Q: The target is an acetyltransferase from Prevotellaceae: MEVKVTVNNDGGTVTAYEEGTQVGQLDFVFMQGGLSIEHTRTFKGHEGKGVAGDLVQAATDYAVDHNLKVRPLCSYAEAWYERHPQYSGMLV

The starting nanobody, numbered sequentially like the target, is: QVQLQESGGGLVQAGGSLRLSCAASGNTSNILLTGWYRQAPGKEREFVAGIFSNGNTSYADSVKGRFTISRDNAKNTVYLQMNSLKPEDTAVYYCAVELLRSKDYGSGYPYWGQGTQVTVSS

Folding the sequences together gives this model.
């Protein structure tokens, strides 16, 4: 699975691909000192394969690399952070 | 292509202190997170503490206020200072690193050390 982060002035997206086919997307917006994960979705037919988890992981890694904190607003992202305490230091 | 060497484990009385070390070698420039995990007999491996490349730290609730993670960049070494040790801290402690392996982001496979035993006697 490949993931790509695309950013603009206001935020960005994380897109996940399997063999060239997009299988999911995460949307985030920038805020002071961080990014807020607004929506996480796995496309129909690709559920149960860890796509959403990989999207949140990639958004988190982007945040570490760019010295940003993370606000996990969407319910999937919130639950992901509860399951991954090693990333708790990234929370706002 | 990262090698990790843990040290500093041993036997200590309850209330005592130990400092664990995790020395990293190899291609260390892409380390995003260095963490300590522990596994007691019959239990699942659990997160203890971690330090990010940007300096942020994470702690499990069970160790917060007692354990401190720190890093010496000149030595590529991460330390876990464990104070006020309790018998329930007895476990094998593992160091692990996560690398940024892709330009498009996404964690690489974690690299693990061999583990060091910590035994806290009452």
């Amino acid at each position: 699975m490949e993931v790509k982060v695309t950013v603009n002035n206001d935020g960005g997206t994380v897109t996940a691909y399997e063999e060239g086919t997009q299988v999911g997307q995460l949307d985030f917006v920038f805020m002071q000192g961080g990014l807020s994960i607004e929506h996480t979705r796995t496309f129909k037919g690709h559920e149960g394969k860890g796509v959403a988890g990989d999207l949140v992981q990639a958004a988190t890694d982007y945040a570490v690399d760019h010295n940003l904190k993370v606000r996990p607003l969407c319910s999937y992202a919130e639950a992901w952070y509860e399951r991954h305490p090693q990333y708790s230091g990234m929370l706002v | 292509q990262v090698q990790l060497q843990e040290s500093g484990g041993g036997l200590v009385q309850a209330g005592g202190s130990l400092r664990l070390s995790c020395a990293a070698s190899g291609n260390t420039s892409n380390i995003l997170l260095t963490g300590w995990y522990r596994q007691a007999p019959g239990k699942e491996r659990e997160f203890v503490a971690g330090i990010f490349s940007n300096g942020n730290t994470s702690y499990a609730d069970s160790v917060k206020g007692r354990f401190t993670i720190s890093r010496d960049n000149a030595k590529n070494t991460v330390y876990l200072q464990m104070n006020s040790l309790k018998p329930e801290d007895t476990a094998v402690y593992y160091c692990a690193v996560e690398l940024l392996r892709s330009k498009d982001y996404g964690s690489g496979y974690p690299y693990w050390g061999q583990g060091t035993q910590v035994t806290v006697s009452s």

All structures and outcomes here are computed, with binding changes judged by a predicted interface score rather than by experiment.

How does the binder fare with Leu32 to Met in CDR1 and Asp104 to Met in CDR3?

A: It is about level by the score, so the starting design remains the template, the best so far. Leu32 packs against the target's Asp61 and Val64, whereas Met32 trades Asp61 for Tyr87. Met104 gives up the contact with target Lys4 at no evident net cost.

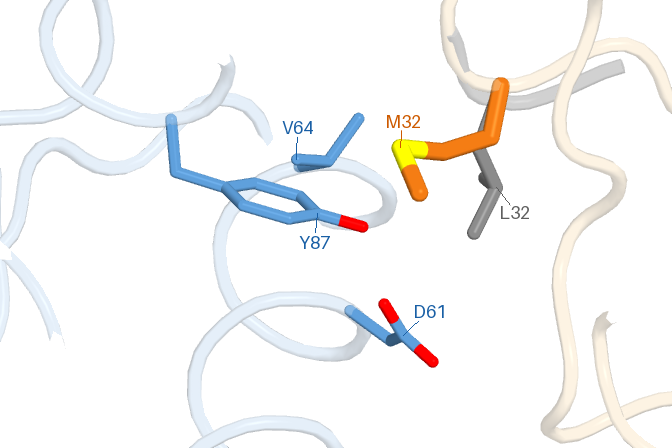
Leu32 to Met beside Asp61, Val64 and Tyr87, with the old side chain gray, the new one orange and target residues blue. These views use one predicted model apiece and draw its polar contacts as dashes; the text goes by what most predictions agree on, which may be fewer bonds.

Q: What about Glu98 to Leu with Gly106 to Tyr, both in CDR3?

A: This variant is far inferior by the score and has no reliable pose. Leucine cannot make Glu98's hydrogen bond to target Tyr87, and tyrosine may crowd the helix at target Ala58 and Asp61, which Gly106 only grazes.

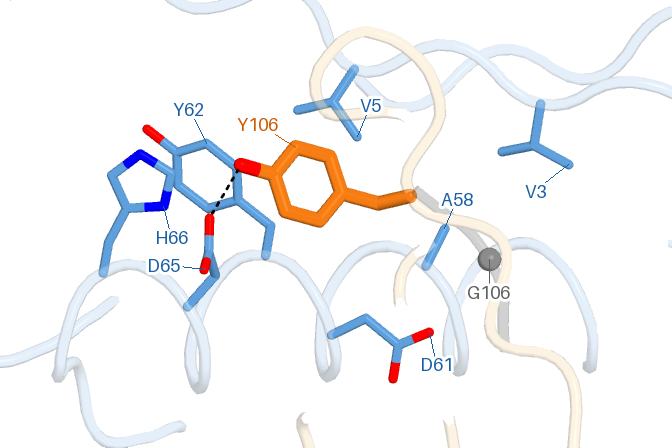
Gly106 to Tyr near target Ala58, Asp61, Tyr62 and Asp65.

Q: And Leu32 to Phe with Leu33 to Gly?

A: The score marks it as much inferior, with its placement uncertain. Glycine removes the side chain that rests on target Gln86 and Tyr87, a plausible cause, though the two replacements are not separated.

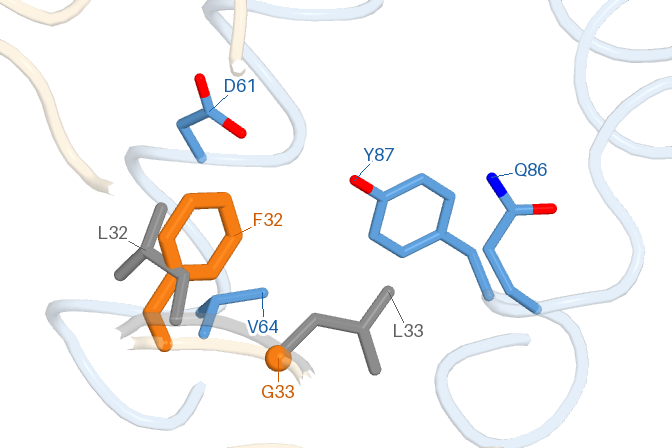
Leu32 to Phe and Leu33 to Gly with target Asp61, Val64, Gln86 and Tyr87.

Q: Suppose Phe52 goes to Pro in CDR2, and Tyr105 to Ile in CDR3?

A: The result is greatly inferior, and no dependable pose emerges. In the template, Phe52 covers the target's Val64, Tyr87, Gly89 and Met90. Tyr105 lies against target Val5, Ala58, Asp61, Tyr62 and Asp65, hydrogen bonding to the last. Losing both rings probably removes too much packing.

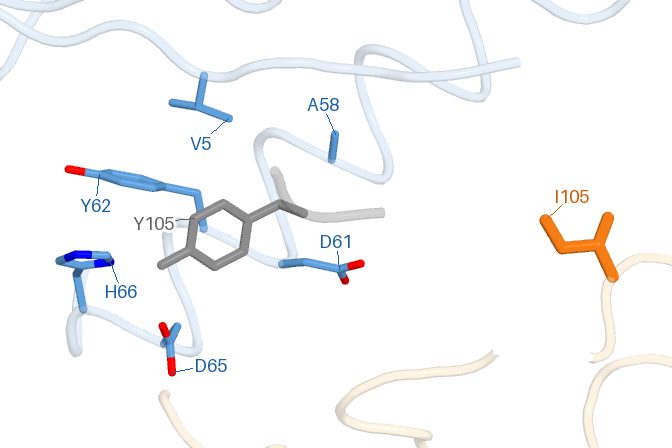
Tyr105 to Ile, laid onto the template's pose, near target Val5, Asp61, Tyr62 and Asp65.

Q: What comes of Leu32 to Asn with Leu33 to Tyr?

A: By the score, it is far inferior. Asn32 keeps target Val64 but loses Asp61, while Tyr33 keeps target Gln86 but loses Tyr87. The leucines seem to fit this partly nonpolar patch better than the more polar pair.

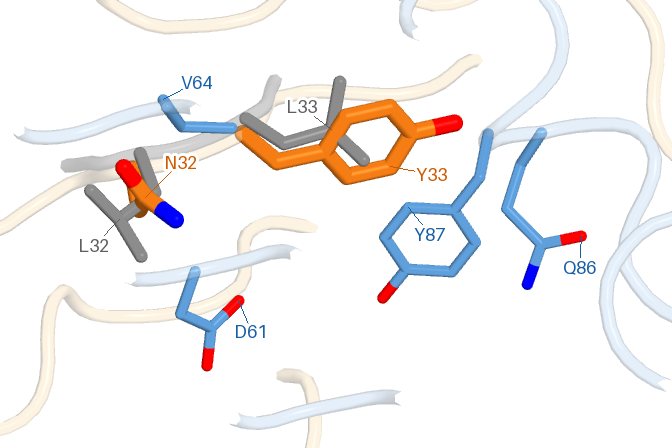
Leu32 to Asn and Leu33 to Tyr with target Asp61, Val64, Gln86 and Tyr87.

Q: How about Ser58 to Asn in CDR2, with Glu98 to Pro?

A: It is inferior by a wide margin, and cannot be placed with confidence. Ser58's small hydroxyl side chain suits its hydrogen bonds to the target backbone at Gln86 and Gly89. Asparagine may be too long there, and proline cannot supply Glu98's bond to target Tyr87.

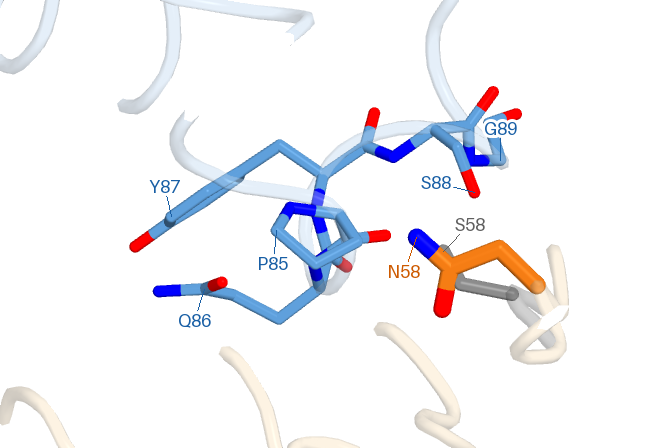
Ser58 to Asn, laid onto the template's pose, beside target Gln86, Ser88 and Gly89.

Q: And Leu32 to Trp with Asp104 to Trp?

A: This pair scores as far inferior, without a trustworthy pose. Tryptophan may be too bulky for Leu32's place against target Asp61 and Val64, although the ring replacing Asp104 near target Lys4 could also contribute.

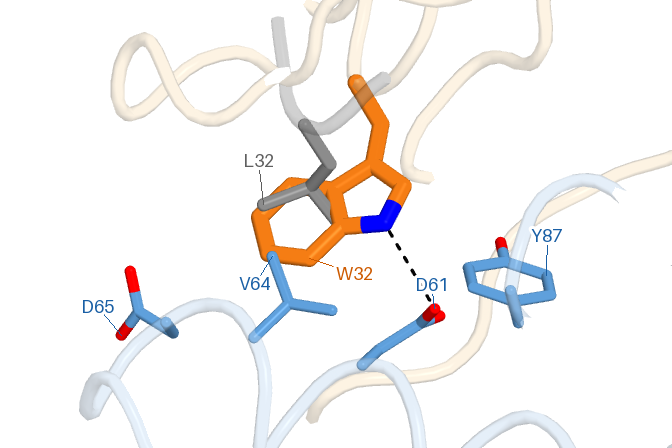
Leu32 to Trp with target Asp61, Val64, Asp65 and Tyr87.

Q: What happens with the binder's Thr57 to Gln in CDR2 and Asp104 to Ile?

A: The variant is superior by the score and becomes the template. Position 57 still only brushes target Gly89, and Ile104 loses target Lys4. Elsewhere, binder Leu32 gains target Tyr87 and binder Asn56 gains Lys69 and Met90, while binder Tyr105 loses some packing. Similar shifts accompany Met32 with Met104 without benefit, so contacts do not explain the gain.

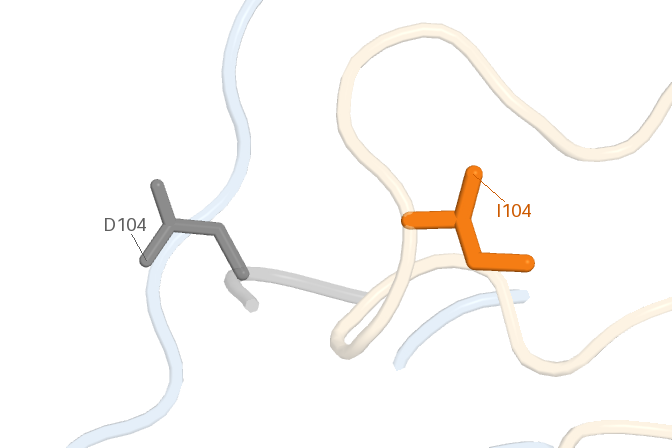
Asp104 to Ile, with the old binder laid onto the new pose and no target residue close enough to draw.

Q: What about the binder's Gln57 to Arg with Tyr59 to His?

A: The score is essentially unchanged, and the template stays. Arg57 skims target Gly89 as glutamine does, and His59 drops a faint contact with target Ser88. Both CDR2 positions appear peripheral.

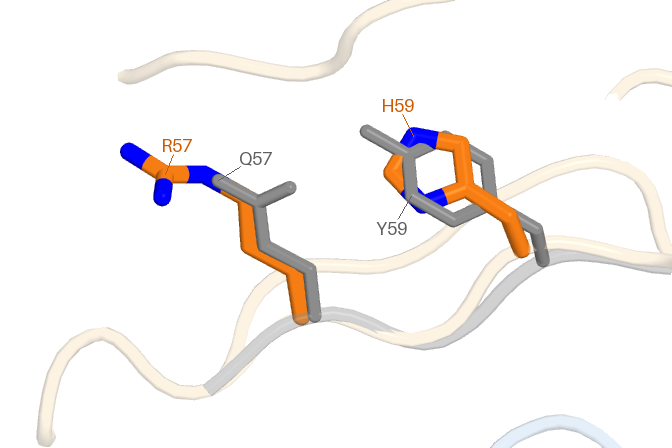
Gln57 to Arg and Tyr59 to His, with no target residue close enough to draw.

Q: And Leu32 to Ile with Ser53 to Gly in CDR2?

A: That proves far inferior by the score. Ile32 holds target Asp61 and Val64 but misses Tyr87, which also loses packing from binder Glu98. Gly53, like serine, hardly meets target Val64. Isoleucine's branching may fit poorly, or glycine may loosen the loop.

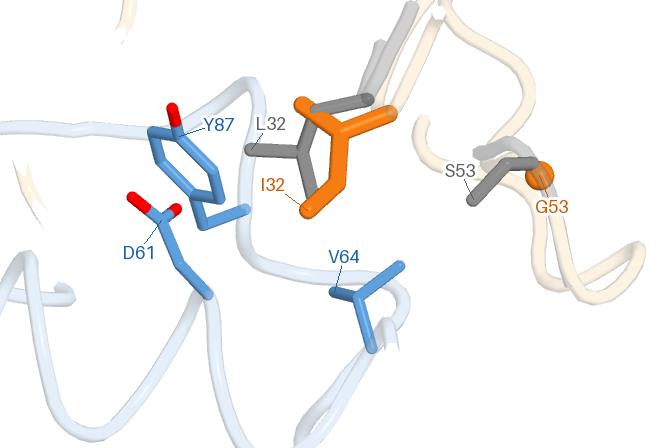
Leu32 to Ile and Ser53 to Gly with target Asp61, Val64 and Tyr87.

Q: How does Leu32 to Phe do with Glu98 to Asp?

A: It is much inferior, and its pose is unresolved. Both original residues touch target Tyr87. Aspartate keeps the charge but is one carbon shorter, so it may not reach that hydroxyl; the effect of Phe32 is not isolated.

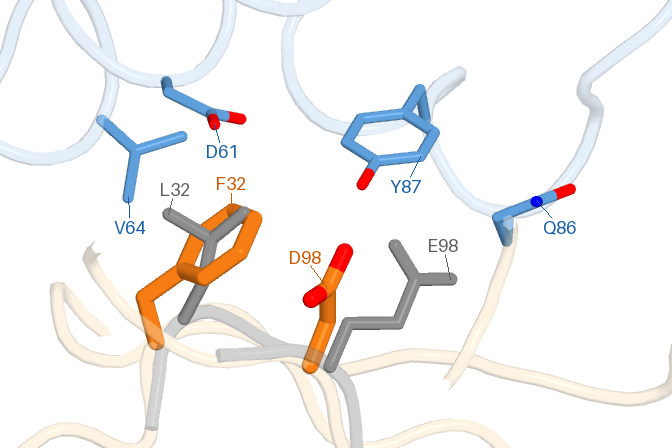
Leu32 to Phe and Glu98 to Asp, laid onto the template's pose, with target Asp61, Val64, Gln86 and Tyr87.

Q: What of Phe52 to Leu with Ser107 to Arg in CDR3?

A: The score puts it far inferior to the template. Leu52 retains target Val64, Tyr87 and Met90 but loses Gly89. Arg107 hydrogen bonds to the backbone of target Met1, where serine has no lasting contact. Meanwhile binder Asn56 leaves target Lys69 and Met90, so the new bond may come at the expense of packing.

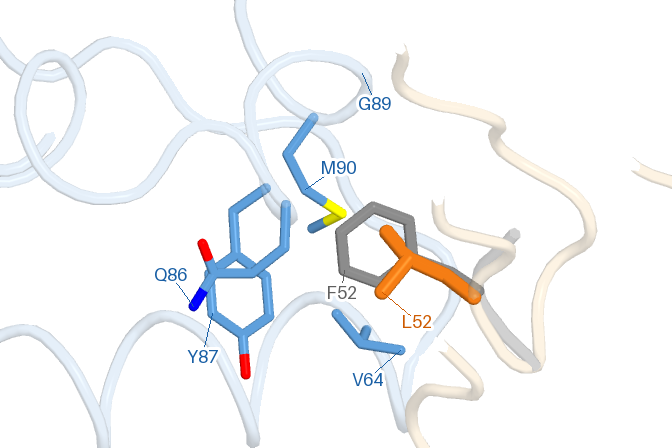
Phe52 to Leu with target Val64, Tyr87, Gly89 and Met90.

Q: And Glu98 to Ala with Leu100 to Gly in CDR3?

A: This variant is greatly inferior. Ala98 loses the hydrogen bond and packing with target Tyr87, and Gly100 loses leucine's contact with target Asp61. Both side chains are presumably too small to span the gap.

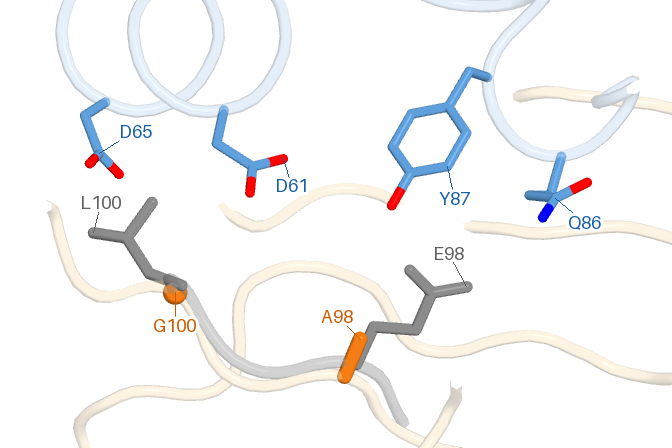
Glu98 to Ala and Leu100 to Gly with target Asp61, Asp65, Gln86 and Tyr87.

Q: What if Phe52 to Leu comes with Leu100 to Arg?

A: It roughly ties by the score, so the template is kept. Leu52 again loses target Gly89, while Arg100 exchanges packing on target Asp61 for a salt bridge with Asp65, a natural match for this acidic helix. Either Leu52 costs little or the new CDR3 contacts offset it.

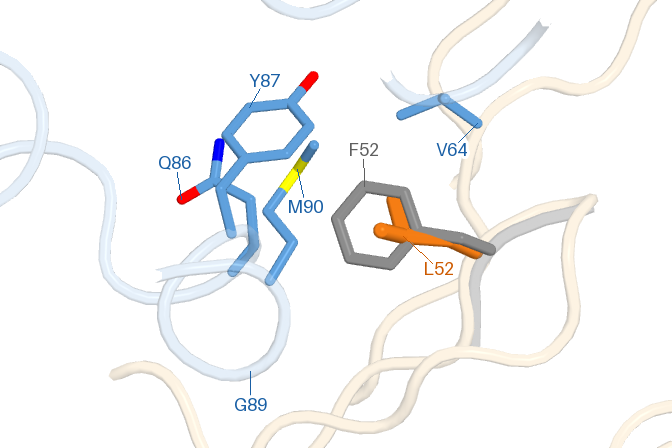
Phe52 to Leu among target Val64, Gln86, Tyr87, Gly89 and Met90.

Q: How about Leu32 to Phe with Gly108 to His in CDR3?

A: By the score it is superior, and it becomes the template. Phe32 keeps leucine's contacts with target Asp61, Val64 and Tyr87. Where glycine makes no steady contact, His108 packs against and hydrogen bonds to the target's Gln57 and Asp61, as suits a ring that can donate and accept such bonds. The pose shifts, and binder Tyr105 regains target Val5, Ala58 and Asp61. Neither replacement can take sole credit, but the earlier Phe32 losses now seem more likely due to Gly33 and Asp98.

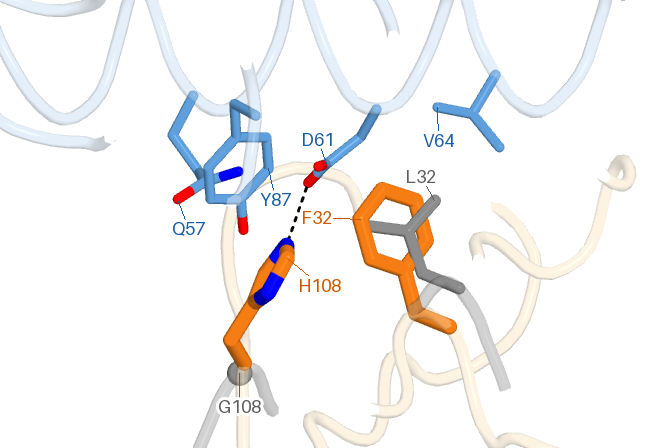
Leu32 to Phe and Gly108 to His with target Gln57, Asp61, Val64 and Tyr87.

Q: And Asn56 to Ile in CDR2, with His108 to Tyr?

A: It comes out far inferior. Ile56 adds target Lys69 and Gly89 to asparagine's Met90 contact, but Tyr108 loses target Gln57 and Asp61, and binder Tyr105 loses packing too. An aromatic ring alone apparently cannot replace histidine's hydrogen bonds.

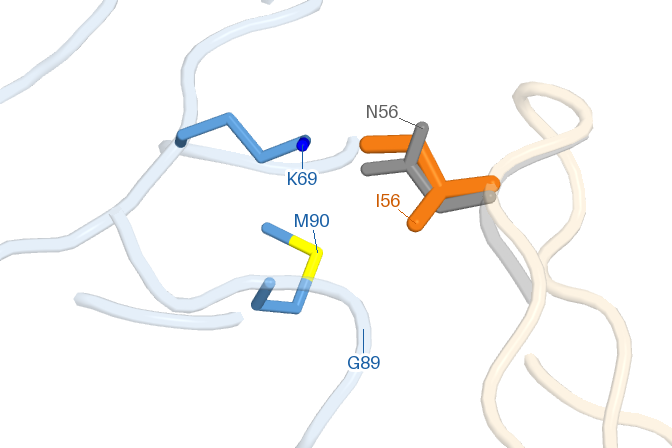
Asn56 to Ile with target Lys69, Gly89 and Met90.

Q: What does Phe52 to Pro with Ser53 to Gly give?

A: A variant much inferior by the score. Pro52 keeps target Val64 but loses Tyr87 and Met90, and Gly53 remains marginal. The hydrogen bonds from binder Asn54 to target Asn67 and from binder Glu98 to target Tyr87 also disappear, suggesting a disturbed CDR2 unsettles the wider interface.

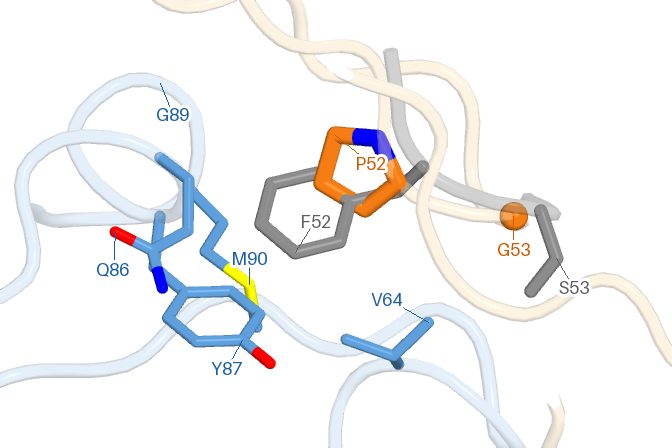
Phe52 to Pro and Ser53 to Gly with target Val64, Tyr87, Gly89 and Met90.

Q: Which design is best overall?

A: The template carrying Leu32 to Phe, Thr57 to Gln, Asp104 to Ile and Gly108 to His. It is far superior to the start by the score, with a confidently predicted interface.

Its sequence is: QVQLQESGGGLVQAGGSLRLSCAASGNTSNIFLTGWYRQAPGKEREFVAGIFSNGNQSYADSVKGRFTISRDNAKNTVYLQMNSLKPEDTAVYYCAVELLRSKIYGSHYPYWGQGTQVTVSS

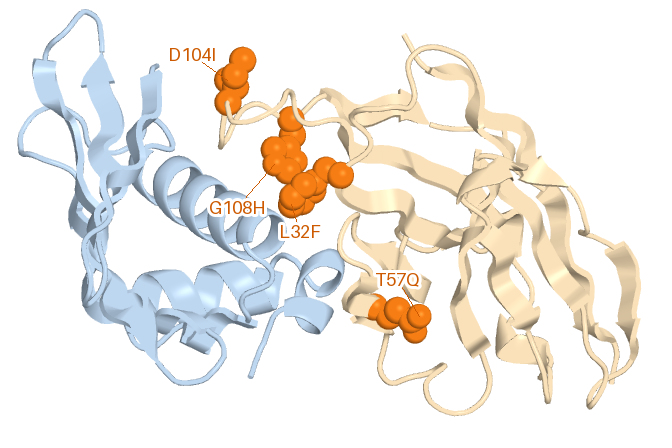
The whole final complex, target pale blue and binder pale orange, with side chains that differ from the start as orange spheres.

Q: What does this target want from a binder?

A: The predictions favor nonpolar packing around the target's Val64, Gln86, Tyr87 and Met90, supplied by binder Phe or Leu at 32, Leu33, framework Phe47 and Phe52. They favor hydrogen bonds alongside it: binder Glu98 to target Tyr87, Ser58 to the nearby target backbone, and Asn54 to target Asn67.

Along the target helix bearing Gln57, Asp61 and Asp65, they favor polar rings and positive charge. Binder Tyr105 and His108 provide hydrogen bonds, Lys103 forms a salt bridge with target Asp65, and Gly106 bonds to target Asp61 through its backbone. Binder positions 57, 59 and 104 appear more tolerant.

Since replacements come in pairs, individual blame is uncertain. Still, the predictions argue against replacing binder Glu98 or Leu33, and against proline at 52, glycine at 53, tyrosine at 108, or tryptophan, asparagine or isoleucine at 32.